Editing a minibinder against baculoviral IAP repeat-containing protein 5

The target, from Lygus hesperus: MEMSFNLGHPANRLVSFKRHKWIHKEDAPCSPLEMAKAGFVATRKDCAVCHYCKKELDYWEAVDVPWNEHKAHNPECPFVKYYATPPDQVLVIDALRLEKDRLIYQAELEHKKNAAEIEKQREAIRAAMEARGKHGKSKKKA

The starting 66-residue minibinder: QSLTEEEEEEIARRLAEALREILEEHRNTPSSEEAYIKIINAIEEVFNENDYYSKYLLYRVFSEVL

Predicted complex (target, then binder):
Amino acid sequence: MEMSFNLGHPANRLVSFKRHKWIHKEDAPCSPLEMAKAGFVATRKDCAVCHYCKKELDYWEAVDVPWNEHKAHNPECPFVKYYATPPDQVLVIDALRLEKDRLIYQAELEHKKNAAEIEKQREAIRAAMEARGKHGKSKKKA
Amino acid sequence: QSLTEEEEEEIARRLAEALREILEEHRNTPSSEEAYIKIINAIEEVFNENDYYSKYLLYRVFSEVL
């Protein structure tokens, strides 16, 4: 399930890197463990998505530090905002609050996407109505 | 998924009860893999029992309980 809560635990995110044959070794800064601790789930051998913010990052280099890349590419992610460094252990209440914030964040992303699409449609309609107005005489506001 | 308002409220009550029980005993304990699985199972059990899933309902319950 895309909305799987089990990915809130880093051990479950780590499994994804084995499944997708992540290209970087365990001794690299960009290791499967460091990727998982930074909130990432592997989607391909060199591509990962954050469980919380859904930011997708690819073309990972061995020297990349996952937490730093995460914060740099999406400082608004609820996970990187909640912690200064990748957490080793969280309390149950904090884990649940993070899942709540994940649901809120992802709902806001979908809302922004839908609103932008609606606005794009409205601008197209407005442009079409303006073009008709320039060809027609002043028959406004019926 | 077509549920009556009464059915939806019962699911919400079941979810809230399950989460409150977990929090009452575990609120300030480390979120071990085992503890996390218990939380997931409690949520999934309620939804599967009713053949129903709603992000909105879950968000509402989280907001109430947390």

The site joins the target's N-terminal stretch, M1 to N12, with a loop and helix running from Q89 to E110. Residues named between 23 and 66 are the binder's; all others are the target's. Every structure and outcome here is computed, reflecting how a prediction model rates each variant's interface, and none is measured. Each trial edits the template, the best design so far.

1. What does T29Y/P30L/L58Y do? The modelled interface deteriorates. In the template's loop, T29 makes a backbone hydrogen bond with target V92 and P30 rests on Q89, while L58 in helix 3 meets F5 and L103. The variant has no reliable pose, so the loss cannot be traced to any particular contact.

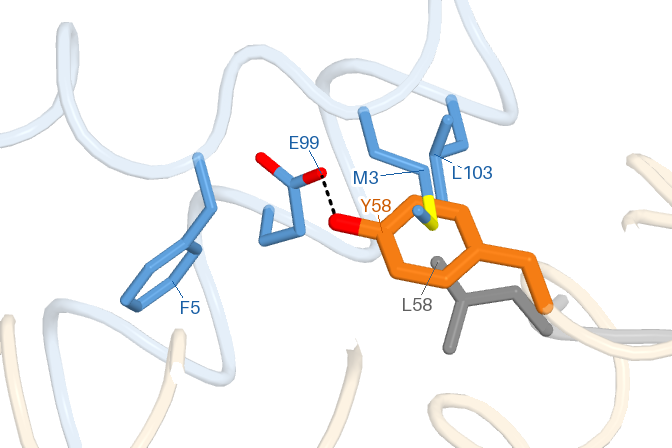
L58Y near target M3, F5, E99 and L103, with the old side chain gray, the new one orange and target residues blue. Each close-up shows one of several predicted models, with close polar atoms joined by dashes; some don't hold up in repeat predictions, and the text doesn't count them.

2. How does L23Y/F62E/L66Y fare? The modelled interface deteriorates sharply, and the binder's placement becomes uncertain. L23 in helix 1, F62 in helix 3 and the terminal L66 all lie against target L96. A charge and larger rings may suit this hydrophobic patch poorly, though their effects cannot be separated.

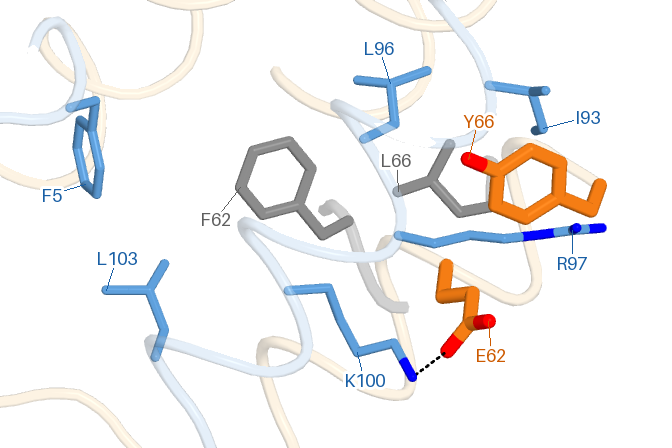
F62E and L66Y with target F5, I93, L96, R97, K100 and L103.

3. What follows from S32K/Y53S/F62Y? The modelled interface deteriorates, leaving no dependable pose. Loop residue S32 only grazes the target, but Y53, in another loop, covers M1 and M3, and F62 contacts L96, K100 and L103. Losing the ring at 53 or adding a hydroxyl at 62 could disturb that packing.

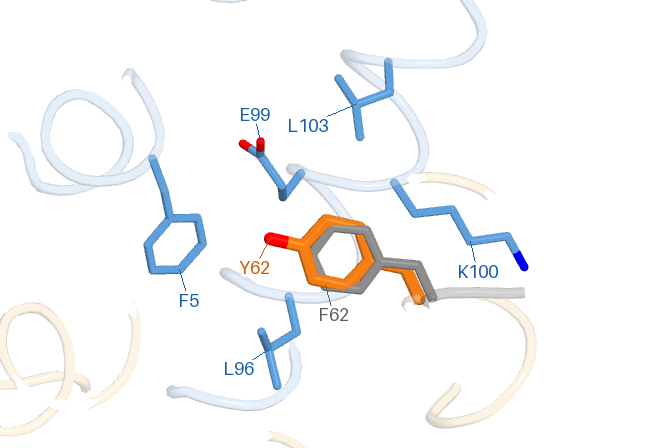
F62Y among target F5, L96, E99, K100 and L103.

4. What about I43A/Y53F/F62W? A large deterioration of the modelled interface follows, without a trustworthy pose. The edits trim I43, which brushes target F5 from helix 2, remove the hydroxyl of Y53 and enlarge the ring at 62. Crowding by tryptophan is one possible cause, but it is not tested alone.

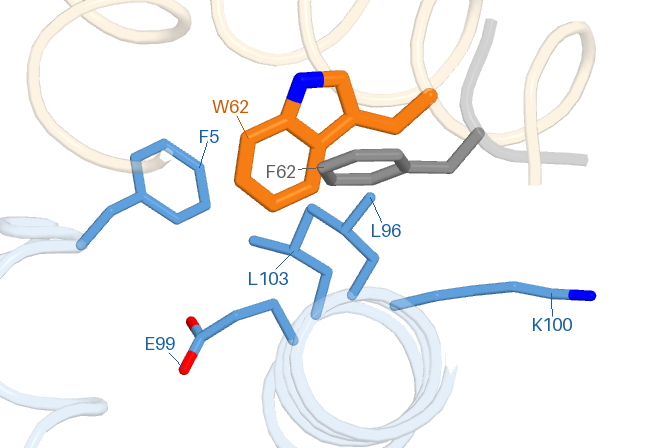
F62W, overlaid on the earlier design's pose, with target F5, L96, E99, K100 and L103.

5. How does L66F compare on its own? The modelled interface deteriorates. L66 sits against target L96 and R97, whereas the phenylalanine variant cannot be placed with confidence. Both side chains are hydrophobic, so the ring's size or shape is the likelier problem.

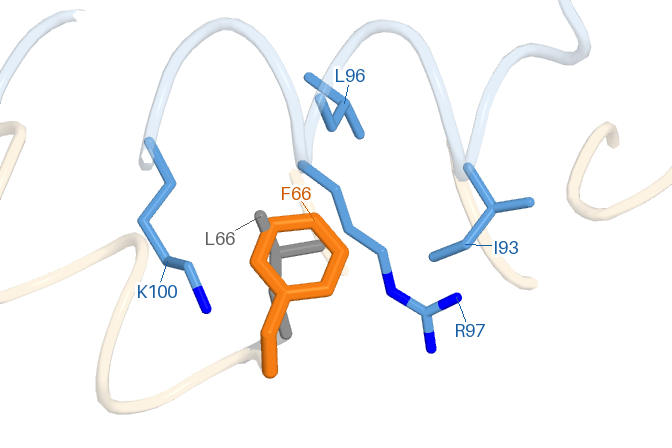
L66F beside target I93, L96, R97 and K100.

6. What is the effect of I43Y? The modelled interface is essentially unchanged, and the template stays. Where isoleucine only skims target F5, tyrosine packs against F5 and E99 and hydrogen-bonds to E99. Binder S31 and Y36 also gain hydrogen bonds, but E33 loses its bond to H9, I40 leaves F5 and Y53 leaves M1. The gains and losses may cancel.

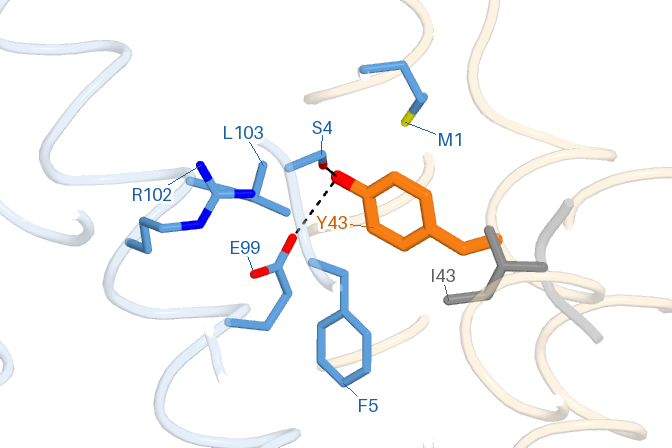
I43Y with target M1, S4, F5, E99, R102 and L103.

7. Where does L66I lead? The modelled interface holds level, so the edit is not kept. Isoleucine preserves the contacts with target L96 and R97 and adds I93. Set beside L66F, this suggests that the position accommodates a branched aliphatic side chain more readily than a ring.

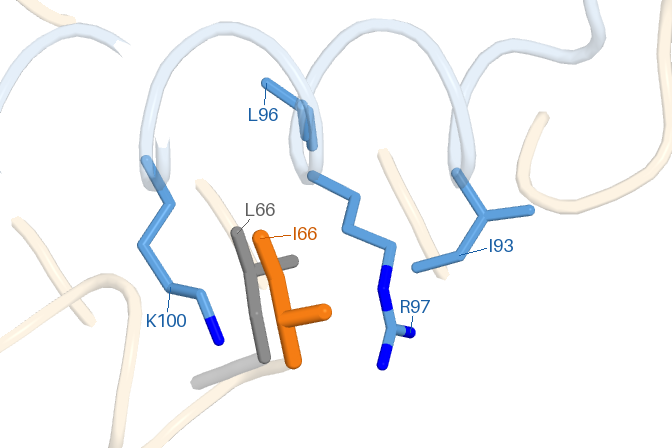
L66I beside target I93, L96, R97 and K100.

8. What happens with L23Y/I39Y/L66F? The modelled interface deteriorates greatly, and no firm pose emerges. All the replaced side chains, including I39 in helix 2, are aliphatic and touch target L96. L66F is already unfavorable alone, and further rings may add to the crowding.

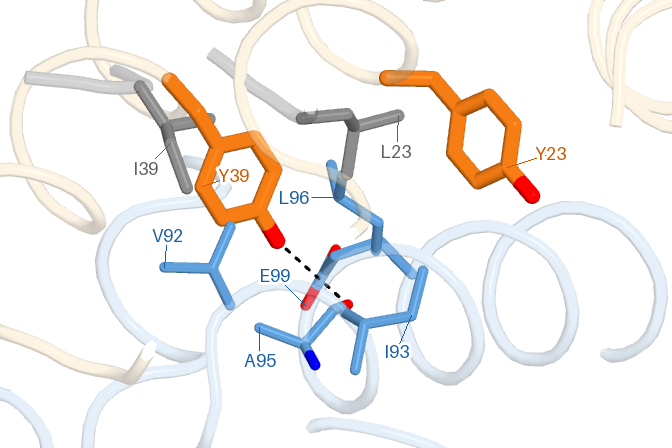
I39Y and L23Y around target V92, I93, A95, L96 and E99.

9. What comes of S31D/E44A/S63T? The modelled interface improves, and this becomes the template. Loop residue S31 uses its backbone to bond with target H9 and V90, and lies against V90 and V92; D31 instead rests on Q89. A44 in helix 2 brushes M3, where glutamate has no steady contact, and position 63 in helix 3 still only skims K100. Elsewhere, binder L23, E33 and L66 gain packing while H26 and R27 lose contacts. This reshuffle does not clearly explain the gain.

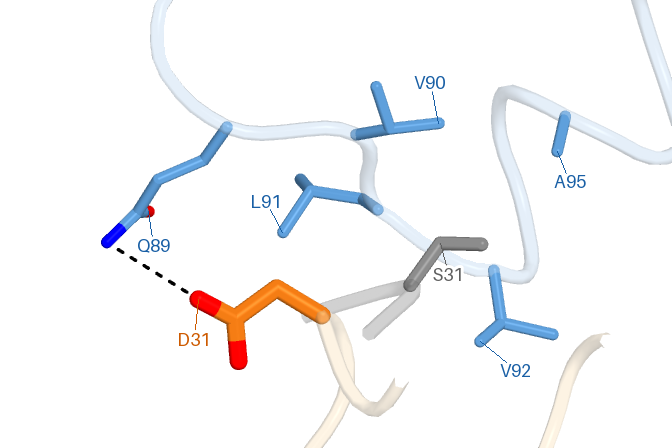
S31D with target Q89, V90, L91, V92 and A95.

10. How does the design respond to F62S? The modelled interface deteriorates steeply, with no credible pose. In this template, F62 lies among target F5, L96, E99, K100 and L103. Serine is small and polar and probably leaves that surface uncovered, so position 62 appears to need hydrophobic bulk.

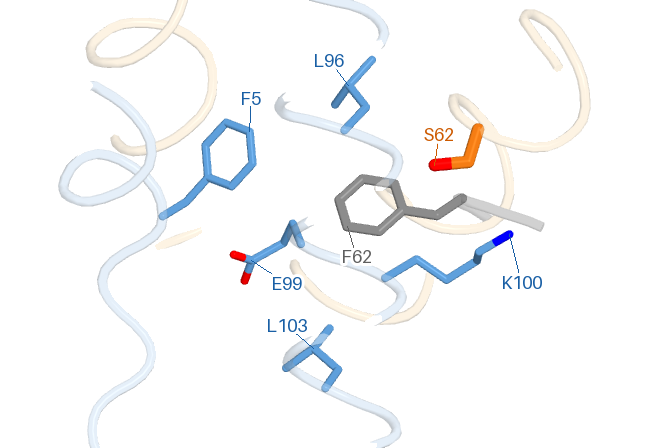
F62S among target F5, L96, E99, K100 and L103.

11. What does S32Q/E33S/T63I bring? The modelled interface stays about the same, and the edits are dropped. Q32 reaches target L91 and V92 and bonds to the V92 backbone, where serine hardly makes contact. S33 in helix 2 exchanges packing against H9 for a hydrogen bond, and I63 settles onto K100, while D31 leaves Q89. Added contacts do not guarantee a predicted gain.

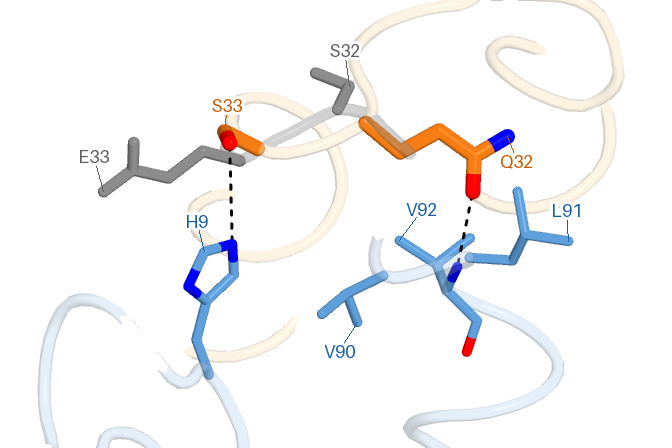
S32Q and E33S with target H9, V90, L91 and V92.

12. What results from Y36H? The modelled interface improves greatly, giving a new template. In helix 2, histidine keeps tyrosine's hydrogen bond to the target F5 backbone and its packing with F5, N6, G8 and H9, but gives up A95. Binder H26 returns to V92, and R27 regains its packing and backbone bond with I93, while L23, D31 and I39 each shed a contact. The smaller ring may let the neighboring loop seat better while still donating the same bond.

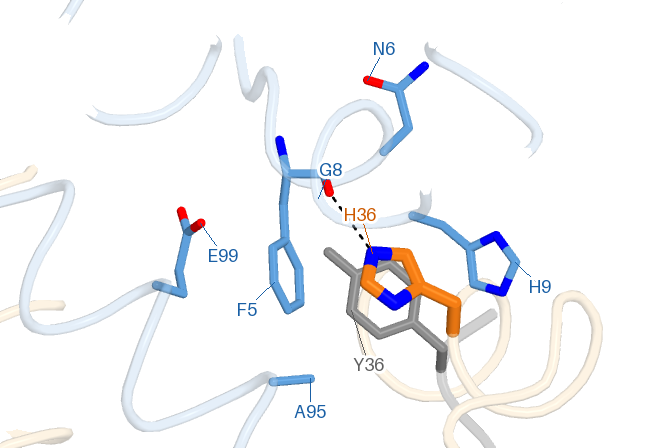
Y36H with target F5, N6, G8, H9, A95 and E99.

13. How does P30S/E33A/Y59T turn out? The modelled interface deteriorates markedly. S30 hydrogen-bonds to target Q89 in place of proline's packing, and A33 trades contact with A11 for a backbone bond to H9. In helix 3, Y59 covers K100, L103 and I104, whereas threonine scarcely reaches L103 and I104. Binder H36 and I39 also leave F5, although I43 and L58 move onto it. Lost cover at 59 or a looser loop could be responsible.

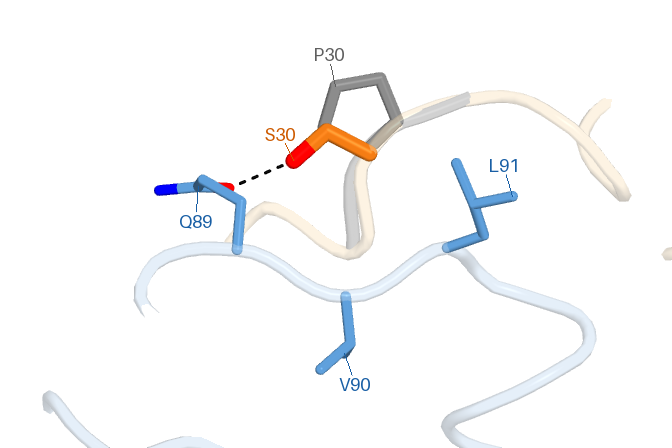
P30S near target Q89, V90 and L91.

14. What do we get from R27F/N28V/L66W? The modelled interface deteriorates severely, and the pose is unresolved. Loop residue R27 lies near the like charge of target R97, but also packs against I93 and bonds to its backbone; N28 only brushes L91 and I93. Any relief of repulsion seems outweighed, perhaps by the large ring at 66, as L66F would suggest.

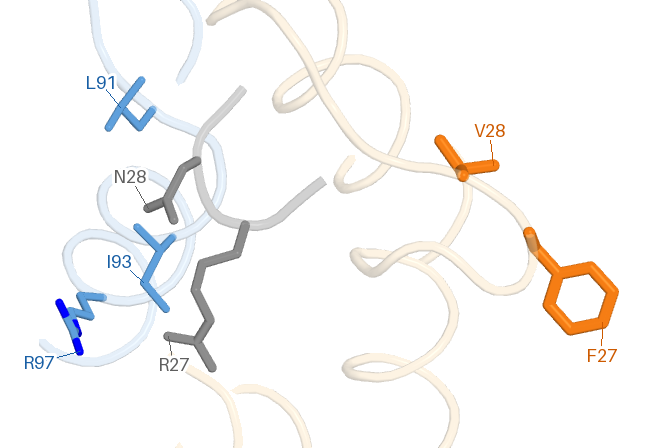
R27F and N28V, overlaid on the earlier design's pose, with target L91, I93 and R97.

15. How does E33H compare? The modelled interface suffers a large deterioration. Glutamate rests on target A11, while histidine packs against H9 and hydrogen-bonds to N12, and binder I43 loses M3. These contacts do not account for so large a drop.

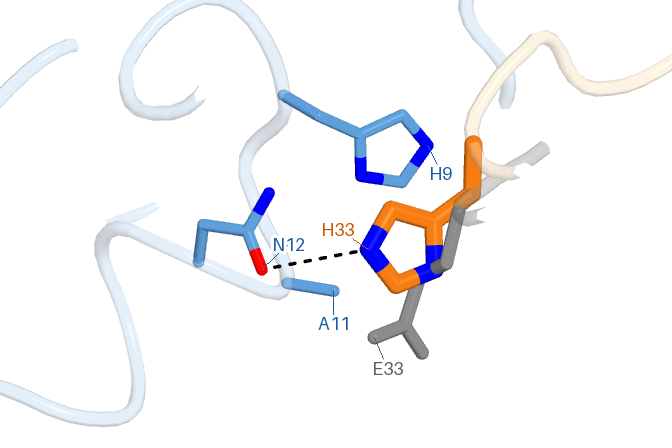
E33H near target H9, A11 and N12.

16. What does I40Y/K55P/F62L do? The modelled interface improves, and the edits are kept. Y40 in helix 2 retains target F5 and N6 and extends to M3. In helix 3, P55 largely withdraws from L103, and L62 leaves L103 but holds L96, E99 and K100. Binder D31 gains packing on V90. Broader cover by tyrosine may help, and leucine seems to supply enough bulk at 62, but no single edit can be credited.

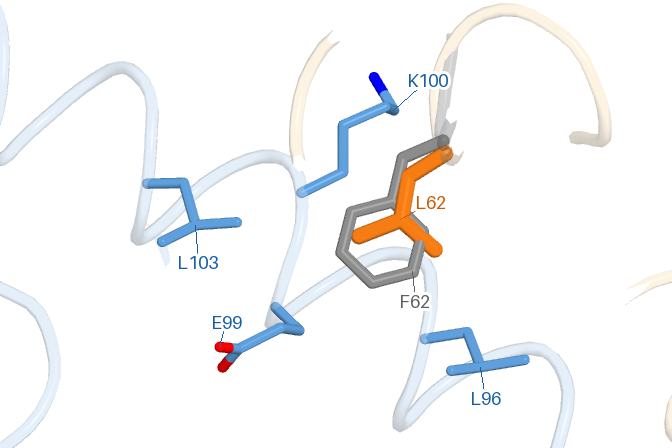
F62L with target L96, E99, K100 and L103.

The best design overall carries S31D/Y36H/I40Y/E44A/K55P/F62L/S63T. Its modelled interface is confidently predicted and far better than the starting one.

Its sequence: QSLTEEEEEEIARRLAEALREILEEHRNTPDSEEAHIKIYNAIAEVFNENDYYSPYLLYRVLTEVL

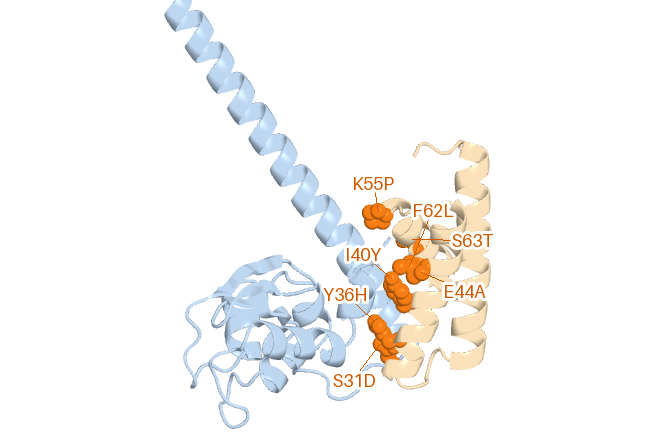
The final complex, with the target pale blue, the binder pale orange and side chains that differ from the start as orange spheres.

For this target, the predictions favor hydrophobic cover along the helix from I93 to I104. Binder L23, L62 and L66 surround target L96, while L58 and Y59 cover L103. Position 62 works with leucine or phenylalanine, and 66 with leucine or isoleucine. The binder's loop lies along target V90 to I93, held by backbone hydrogen bonds from R27, T29 and D31, with P30 against Q89.

At the target's N-terminus, the best-supported choice is histidine at binder position 36, a compact ring that bonds to the F5 backbone. Around it, I39, Y40, I43 and Y53 provide aliphatic and aromatic cover for M1, M3 and F5, and E33 lies by H9 and A11.

The predictions disfavor serine at 62, phenylalanine at 66 and histidine at 33, each tested alone. Other rings at 66, tyrosine at 23 or 39, glutamate or larger rings at 62, and small residues at 53 or 59 are suspect, but appear only alongside other edits.